A tyrosine on one helix of Autophagy-related protein 8 formed a landmark of this site, with several side chains of an 88-residue minibinder gathered around it. Variants of that binder were ranked one change at a time, each against the best so far, here called the parent sequence. All structures and effects on binding were computed rather than measured, and may be mistaken.

Target sequence: MKSAFKSEFPFEKRKAESERIVQKFHNRIPVICERGGKSDIPDIDKRKYLVPGDLTVGQFVYVIRKRIKLPAEKAIFIFVNDTLPPTAALMSSIYQHHKDKDGFLYVSYSSENTFGGAGPLLEK

Starting binder: SNDEEEARRFIEYIDEQEEKILRMQFVAFQIIVKAMKGGKVSRRDTFEIYEKLKYVLKYAKVSPETRQEVEDQIEKLKEILIELERNQ

Structure prediction before any mutation:
């Protein structure tokens, strides 16, 4: 999935920015969150997040739900490197293992679970 | 400094108080969704988060949007507590 953020800004600018953020905010991780593909899920108006490292993936998904005003009965799935991360994992752990070369963690969200279902992501 | 100003325009910063409220709202969300699906929820956990969210409304400074969300969650938790009483 191609990132709009990567398309808008050259690598050197993105890397300089993420390094500045990490140096200034020791307990935060820089995340780029964008809507993945075509979906009936609302777009997000802000895509750059400073996320507490001890927030779980599930809690971050809840942050996204609030920002797009998604009703509780609607499903949402997040993807990191085209895979569904564990909901109980810490965002800091996801960052350490999946951050981009530019220093940002790229996350996409969708209403569809095309990579093996929502069960393992949300509850296991 | 110009890069910092630009970053602030696009960054969602979650301050420490907002983070604490968010975590409470998440617990409430999980209970509400589980109850909506007919799952068994803990009376103790439900009452605990219901009381915590009532304190948020009374004492915390929150955006009008967050206030409304918390009010809605409190009403749903109250309904769940009533239902749990009826099924004893």
């Amino acid at each position: 999935m191609k990132s709009a953020f990567k398309s808008e800004f050259p690598f050197e600018k993105r890397k300089a920015e993420s390094e500045r953020i990490v140096q200034k905010f020791h307990n935060r991780i820089p995340v780029i969150c964008e809507r993945g593909g075509k979906s009936d899920i609302p777009d997000i108006d802000k895509r750059k997040y400073l996320v507490p490292g001890d927030l779980t993936v599930g809690q971050f998904v809840y942050v996204i739900r609030k920002r797009i005003k998604l009703p509780a009965e609607k499903a949402i799935f997040i993807f990191v490197n085209d895979t569904l991360p564990p909901t109980a994992a810490l965002m800091s752990s996801i960052y350490q293992h999946h951050k981009d070369k530019d220093g940002f963690l790229y996350v996409s969200y969708s209403s569809e679970n095309t990579f093996g279902g929502a069960g393992p992501l949300l509850e296991k | 400094s110009n890069d910092e100003e630009e970053a602030r325009r696009f960054i969602e910063y979650i301050d420490e108080q907002e983070e604490k409220i968010l975590r409470m709202q998440f617990v409430a969300f999980q209970i509400i969704v589980k109850a909506m699906k007919g799952g068994k929820v803990s009376r103790r956990d439900t009452f605990e988060i219901y009381e915590k969210l009532k304190y948020v409304l009374k004492y915390a400074k929150v955006s009008p949007e967050t206030r409304q969300e918390v009010e809605d969650q409190i009403e749903k938790l109250k309904e769940i507590l009533i239902e749990l009483e009826r099924n004893q």

That tyrosine, target Tyr62, met Leu22, Gln25, Phe26 and Phe29 from the binder's second helix and Gln73 from its fourth. Elsewhere, a binder loop running from Ile11 to Tyr13 lay along the target strand bearing Lys48, Tyr49 and Leu50, joined to it by backbone hydrogen bonds. The next loop residue, Ile14, reached target Val63.

## Design 1: Gln25Arg

Gln25Arg, in the binder's second helix, was expected to reduce affinity and was set aside. The glutamine had rested against target Tyr62 and formed a hydrogen bond with target Lys66. Arginine preserved the packing but lost the bond, probably because its positively charged side chain cannot accept a hydrogen bond from lysine.

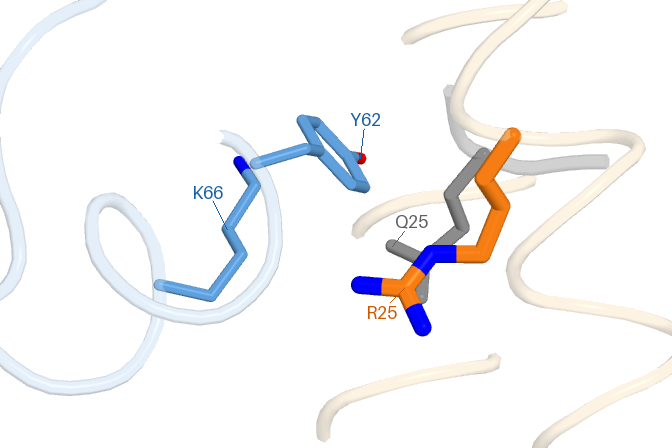
Gln25Arg beside target Tyr62 and Lys66, with the old side chain in gray, the new one in orange and target residues in blue. Only one of the repeated predictions is pictured each time, with dashes for its possible hydrogen bonds; a bond that most other predictions lack is treated as absent in the text.

## Design 2: Gln25Phe

At the same position, Gln25Phe came out far behind in the prediction. The binder could not be placed reliably on the target, so its new contacts were unknown. Phenylalanine has no amide oxygen to offer target Lys66, and its rigid ring may also have been hard to fit beside target Tyr62.

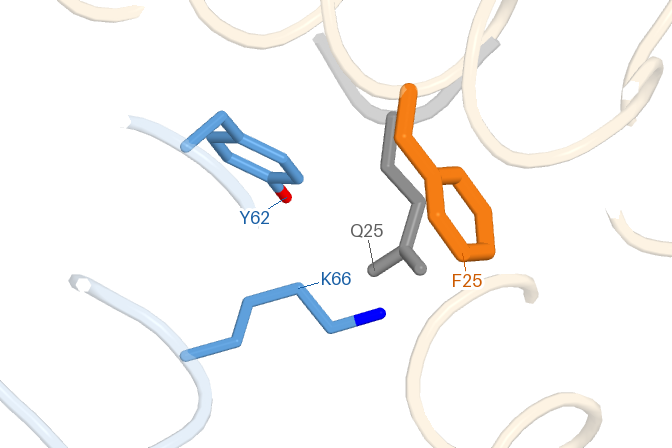
Gln25Phe with target Tyr62 and Lys66.

## Design 3: Tyr13Trp

The loop change Tyr13Trp was predicted to be neutral. Tyrosine had leaned on target Leu50, while the larger tryptophan touched both Leu50 and target Phe25. The wider hydrophobic contact brought no evident advantage, and the parent sequence kept its tyrosine.

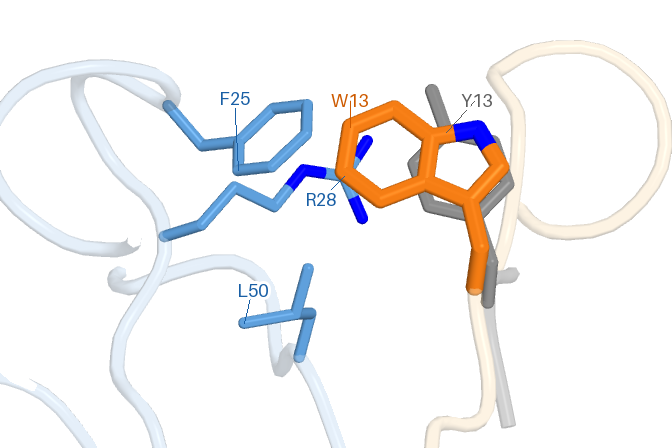
Tyr13Trp near target Phe25, Arg28 and Leu50.

## Design 4: Phe26Leu

With Phe26Leu, the binder underperformed in silico by a wide margin. The phenylalanine had projected from the second helix onto target Gly58, Gln59 and Tyr62, whereas the leucine variant yielded no dependable model of the complex. Glycine leaves open surface on a helix, which a flat ring may cover better than a branched aliphatic group.

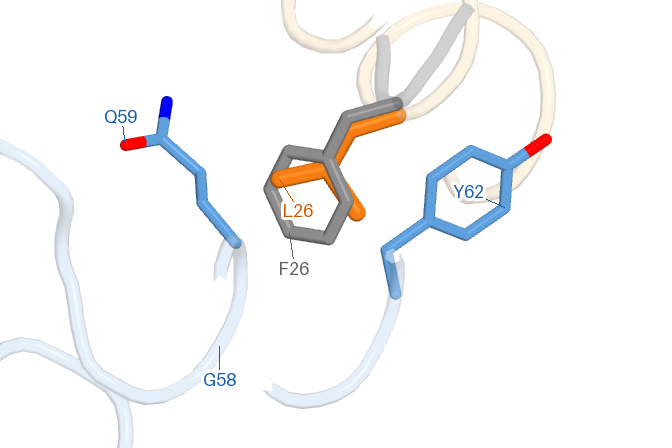
Phe26Leu with target Gly58, Gln59 and Tyr62.

## Design 5: Ile11Tyr

Ile11Tyr, in the binder loop, was expected to enhance affinity greatly. Isoleucine had packed against target Ile21, Lys48 and Leu50. Tyrosine retained these partners, reached target Tyr49 and Phe104, and formed a hydrogen bond with target Glu17. This suggested a pocket suited to an aromatic ring with a polar tip.

Farther away, binder Glu6 gained a salt bridge to target Lys24 and binder Ala7 met target Phe25, while binder Glu19 lost its salt bridge to target Arg28. The design became the parent sequence.

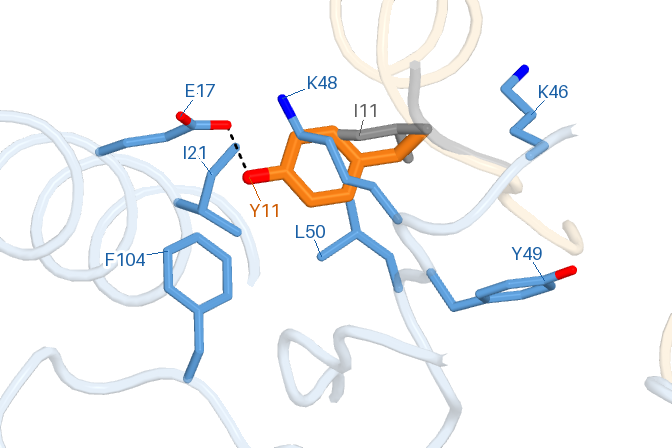
Ile11Tyr among target Glu17, Ile21, Lys46, Lys48, Tyr49, Leu50 and Phe104.

## Design 6: Asp15Tyr

Farther along the loop, Asp15Tyr was predicted to be strongly deleterious. Both aspartate and tyrosine only grazed target Arg28, so the contacts did not explain the result. A negative charge near that arginine, or an influence on loop shape, may have mattered. The aspartate stayed.

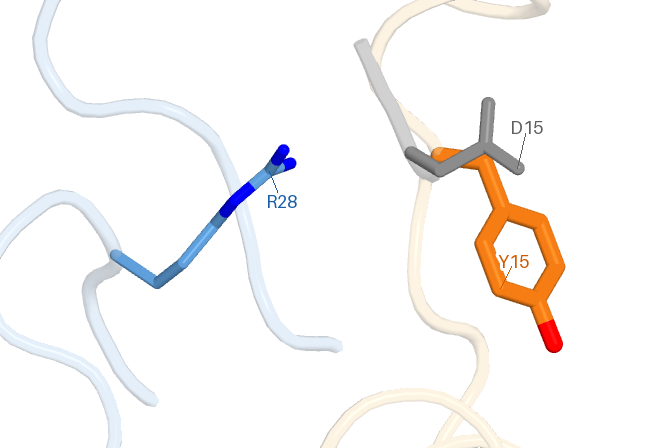
Asp15Tyr beside target Arg28.

## Design 7: Glu12Val

The Glu12Val design outperformed the parent sequence in silico and replaced it. Both residues paired their backbone with that of target Lys48 and Leu50 and lay against target Tyr49. Valine gave up a salt bridge to target Arg67 and added packing on target Lys46. Its branched side chain favors an extended backbone, which plausibly suited this strand-like stretch of loop, and an exposed salt bridge is often worth little in water.

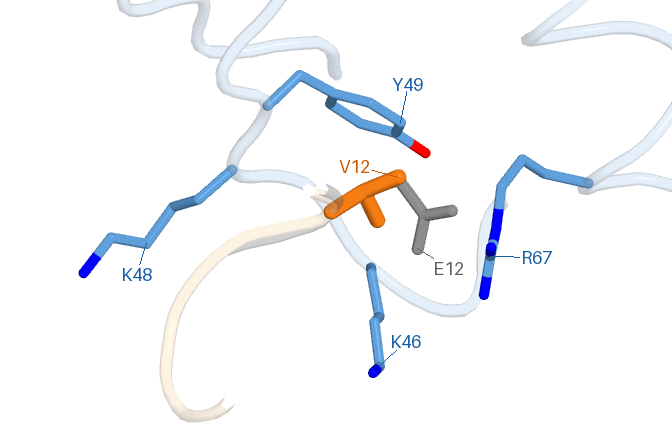
Glu12Val with target Lys46, Lys48, Tyr49 and Arg67.

## Design 8: Phe10Lys

Phe10Lys, in the binder's first helix, came out level in the prediction and was not adopted. Phenylalanine had made only marginal contact with target Lys48, and lysine brought a positive charge near target Arg20. Neither losing the ring nor approaching a like charge seemed costly, as might be expected at the edge of an interface.

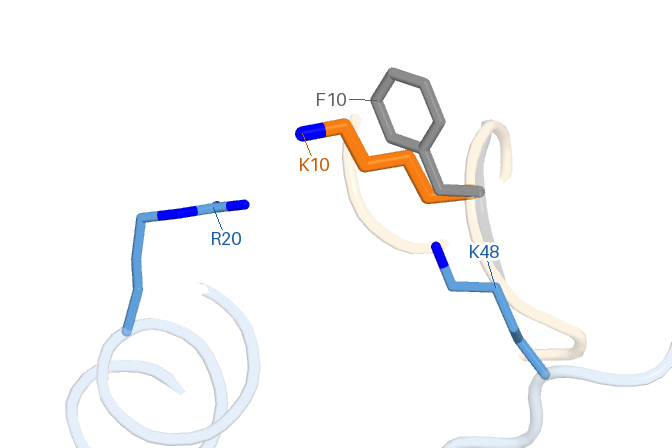
Phe10Lys near target Arg20 and Lys48.

## Design 9: Tyr11Glu

The design carrying Tyr11Glu was expected to be a weaker binder. Glutamate lost the hydrogen bond to target Glu17 and the packing on target Ile21, Tyr49, Leu50 and Phe104. It lay instead against target Lys46 and Lys48, with hydrogen bonds to the backbone of target Arg47 and Lys48. Binder Phe10 now met target Ile21, and binder Glu6 lost its salt bridge to target Lys24.

A largely hydrophobic pocket with an acidic residue of its own was probably a poor home for a carboxylate. Tyrosine was retained.

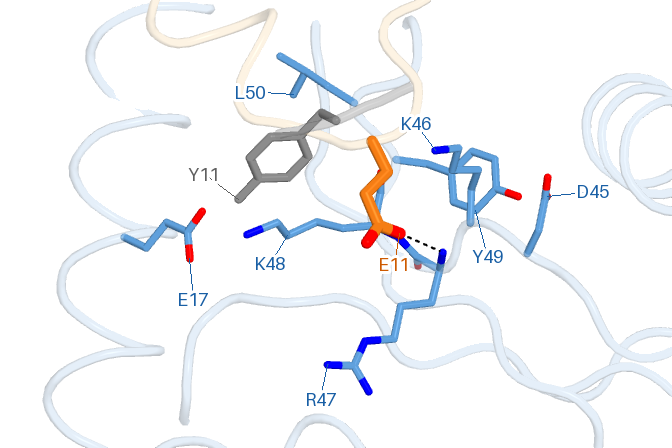
Tyr11Glu with target Glu17 and the target segment from Asp45 to Leu50.

## Design 10: Phe29Ile

In the second helix, Phe29Ile was expected to reduce affinity sharply. Phenylalanine had spanned target Tyr62, Arg65 and Ala72, but isoleucine reached only Tyr62. Binder Gln25 gained a hydrogen bond to that tyrosine, while binder Arg23, Phe26 and Met36 lost their respective interactions with target Gln59, Tyr62 and Ala72. The ring therefore appeared to help seat the whole helix.

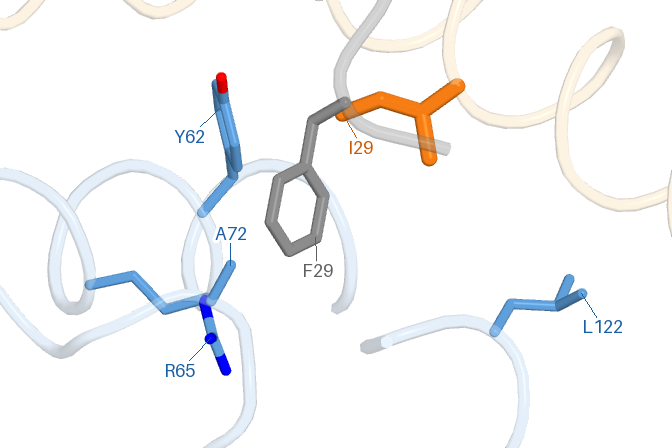
Phe29Ile with target Tyr62, Arg65, Ala72 and Leu122.

## Design 11: Phe26Ser

Phe26Ser fell far behind the parent sequence in the prediction. Serine still touched target Tyr62 but no longer packed on target Gly58 or Gln59. A small polar side chain presumably could not replace the broad surface that the ring had buried against this helix.

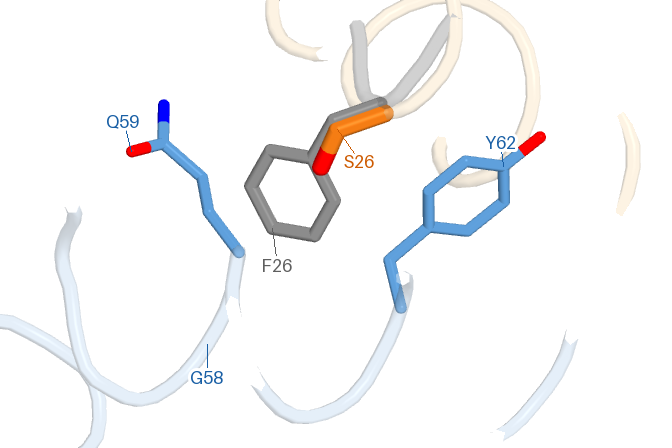
Phe26Ser beside target Gly58, Gln59 and Tyr62.

## Design 12: Phe10Tyr

The change Phe10Tyr was expected to leave affinity about the same. Like phenylalanine, tyrosine merely brushed target Lys48, and its hydroxyl found no steady partner on the target. Binder Met36 lost contact with target Ala72 at no apparent cost. The parent sequence was unchanged.

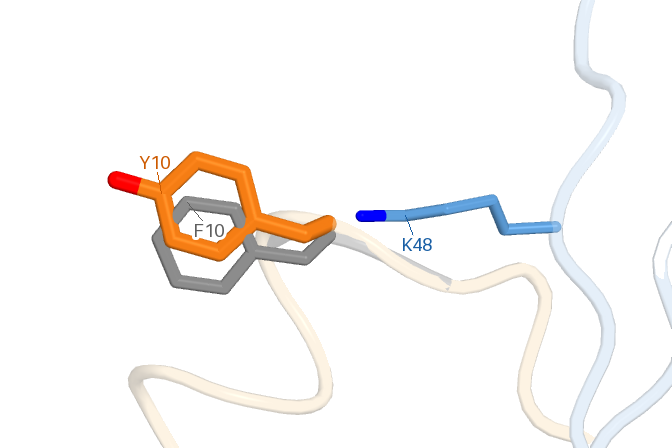
Phe10Tyr near target Lys48.

## Design 13: Phe10Trp

Phe10Trp performed on a par with the parent sequence in silico and was not carried forward. Even this larger ring scarcely reached target Lys48. Together with the lysine and tyrosine variants, it suggested that the side chain at binder position 10 contributed little to recognition.

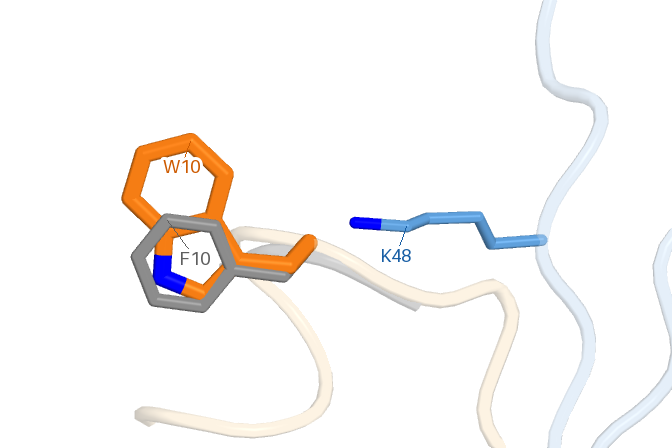
Phe10Trp near target Lys48.

## Design 14: Ile14Tyr

Back in the loop, Ile14Tyr was predicted to be beneficial and entered the parent sequence. Isoleucine had touched target Pro52 and Val63, with a hydrogen bond from its backbone to target Arg28. Tyrosine kept that bond and the Val63 contact but lost Pro52. The ring may have filled the space beside Val63 better, although the contacts alone did not account for the gain.

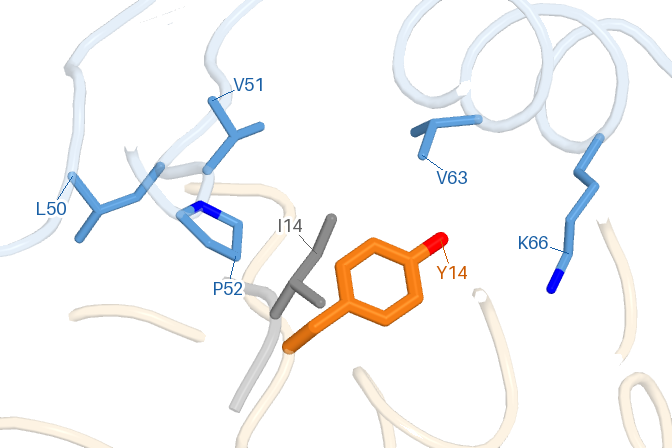
Ile14Tyr among target Leu50, Val51, Pro52, Val63 and Lys66.

## Design 15: Glu4Trp

Glu4Trp, early in the first helix, underperformed in silico. Glutamate had hardly touched target Phe25, whereas tryptophan settled against it and target Lys24. Meanwhile, binder Glu6 lost its salt bridge to Lys24, binder Tyr13 its packing on Phe25, and binder Val12 its packing on target Arg67. The bulky ring seemed to gain its contacts at the expense of existing ones, and it was not kept.

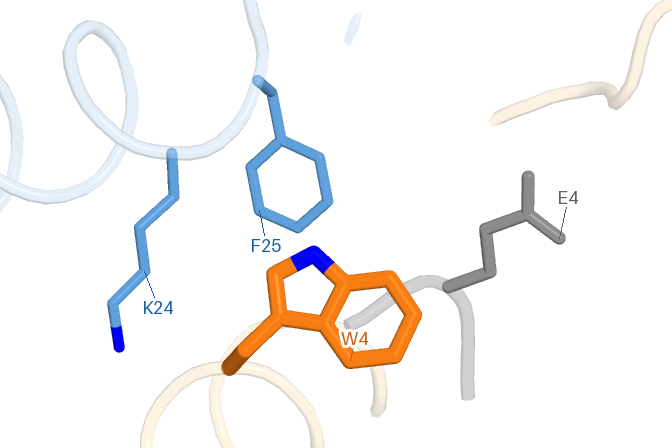
Glu4Trp beside target Lys24 and Phe25, with the old binder laid onto the new pose.

## Design 16: Glu5Ser

At the neighboring position, Glu5Ser was predicted to be neutral. Neither side chain made lasting contact with the target, which probably explained the indifference. Binder Met36 lost its packing on target Glu73 without a clear penalty, and the parent sequence stood.

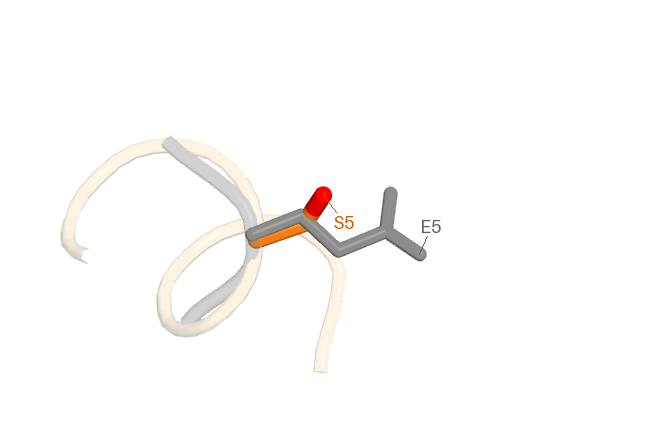
Glu5Ser, with no target residue close enough to be drawn.

## Design 17: Phe26Thr

Phe26Thr was expected to give a weaker binder. Threonine maintained contact with target Gln59 and Tyr62 but missed target Gly58. The penalty was milder than with leucine or serine, though each was judged against a different parent sequence. All three results were consistent with a preference for a broad aromatic face.

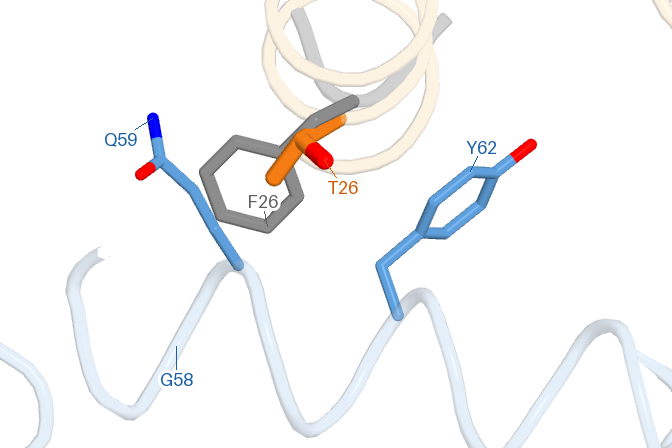
Phe26Thr with target Gly58, Gln59 and Tyr62.

## Design 18: Gln25Leu

With Gln25Leu, the design came out behind in the prediction. Leucine rested on target Tyr62 but could not form glutamine's hydrogen bond to target Lys66. In the fourth helix, binder Glu69 gained a hydrogen bond to Tyr62 and packing on Lys66, while binder Glu65 lost a salt bridge to target Lys69. As with arginine and phenylalanine, the missing hydrogen-bond acceptor was a likely cause.

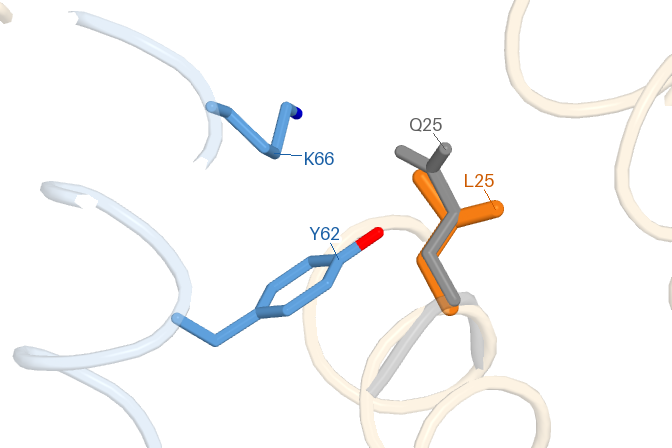
Gln25Leu with target Tyr62 and Lys66.

## The resulting binder

Design 14 was the best overall. It combined Ile11Tyr, Glu12Val and Ile14Tyr, and was expected to be a much stronger binder than the starting sequence, with a confidently modelled interface.

Final binder: SNDEEEARRFYVYYDEQEEKILRMQFVAFQIIVKAMKGGKVSRRDTFEIYEKLKYVLKYAKVSPETRQEVEDQIEKLKEILIELERNQ

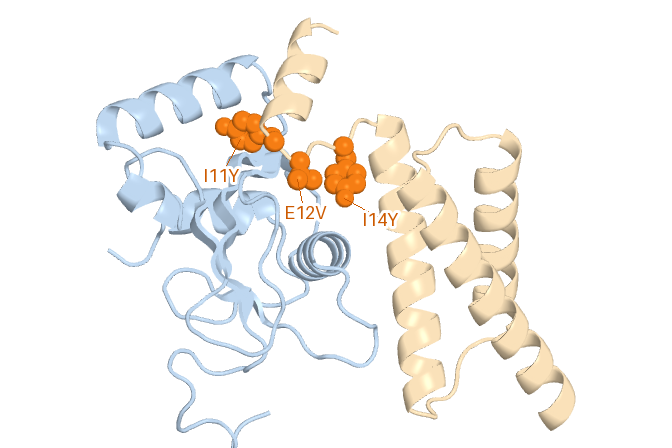
The whole final complex, with the target in pale blue, the binder in pale orange and the side chains that differ from the start as orange spheres.

## What the target wanted

Along the target strand, the predictions favored a binder loop that paired its backbone with Lys48 and Leu50 and carried aromatic or hydrophobic side chains. The largest predicted gain came from tyrosine at binder position 11, with its ring against target Ile21 and Leu50 and a hydrogen bond to target Glu17. Valine was preferred to glutamate at binder position 12, and tyrosine to isoleucine at 14.

Around target Tyr62, the predictions favored keeping binder Phe26 and Phe29 for broad packing, and binder Gln25 for its hydrogen bond to target Lys66. They disfavored smaller, nonaromatic residues at binder positions 26 and 29, loss of the amide at 25, glutamate at 11, tyrosine in place of Asp15, and tryptophan at 4. Binder positions 5 and 10 tolerated the changes tried but offered no predicted gain.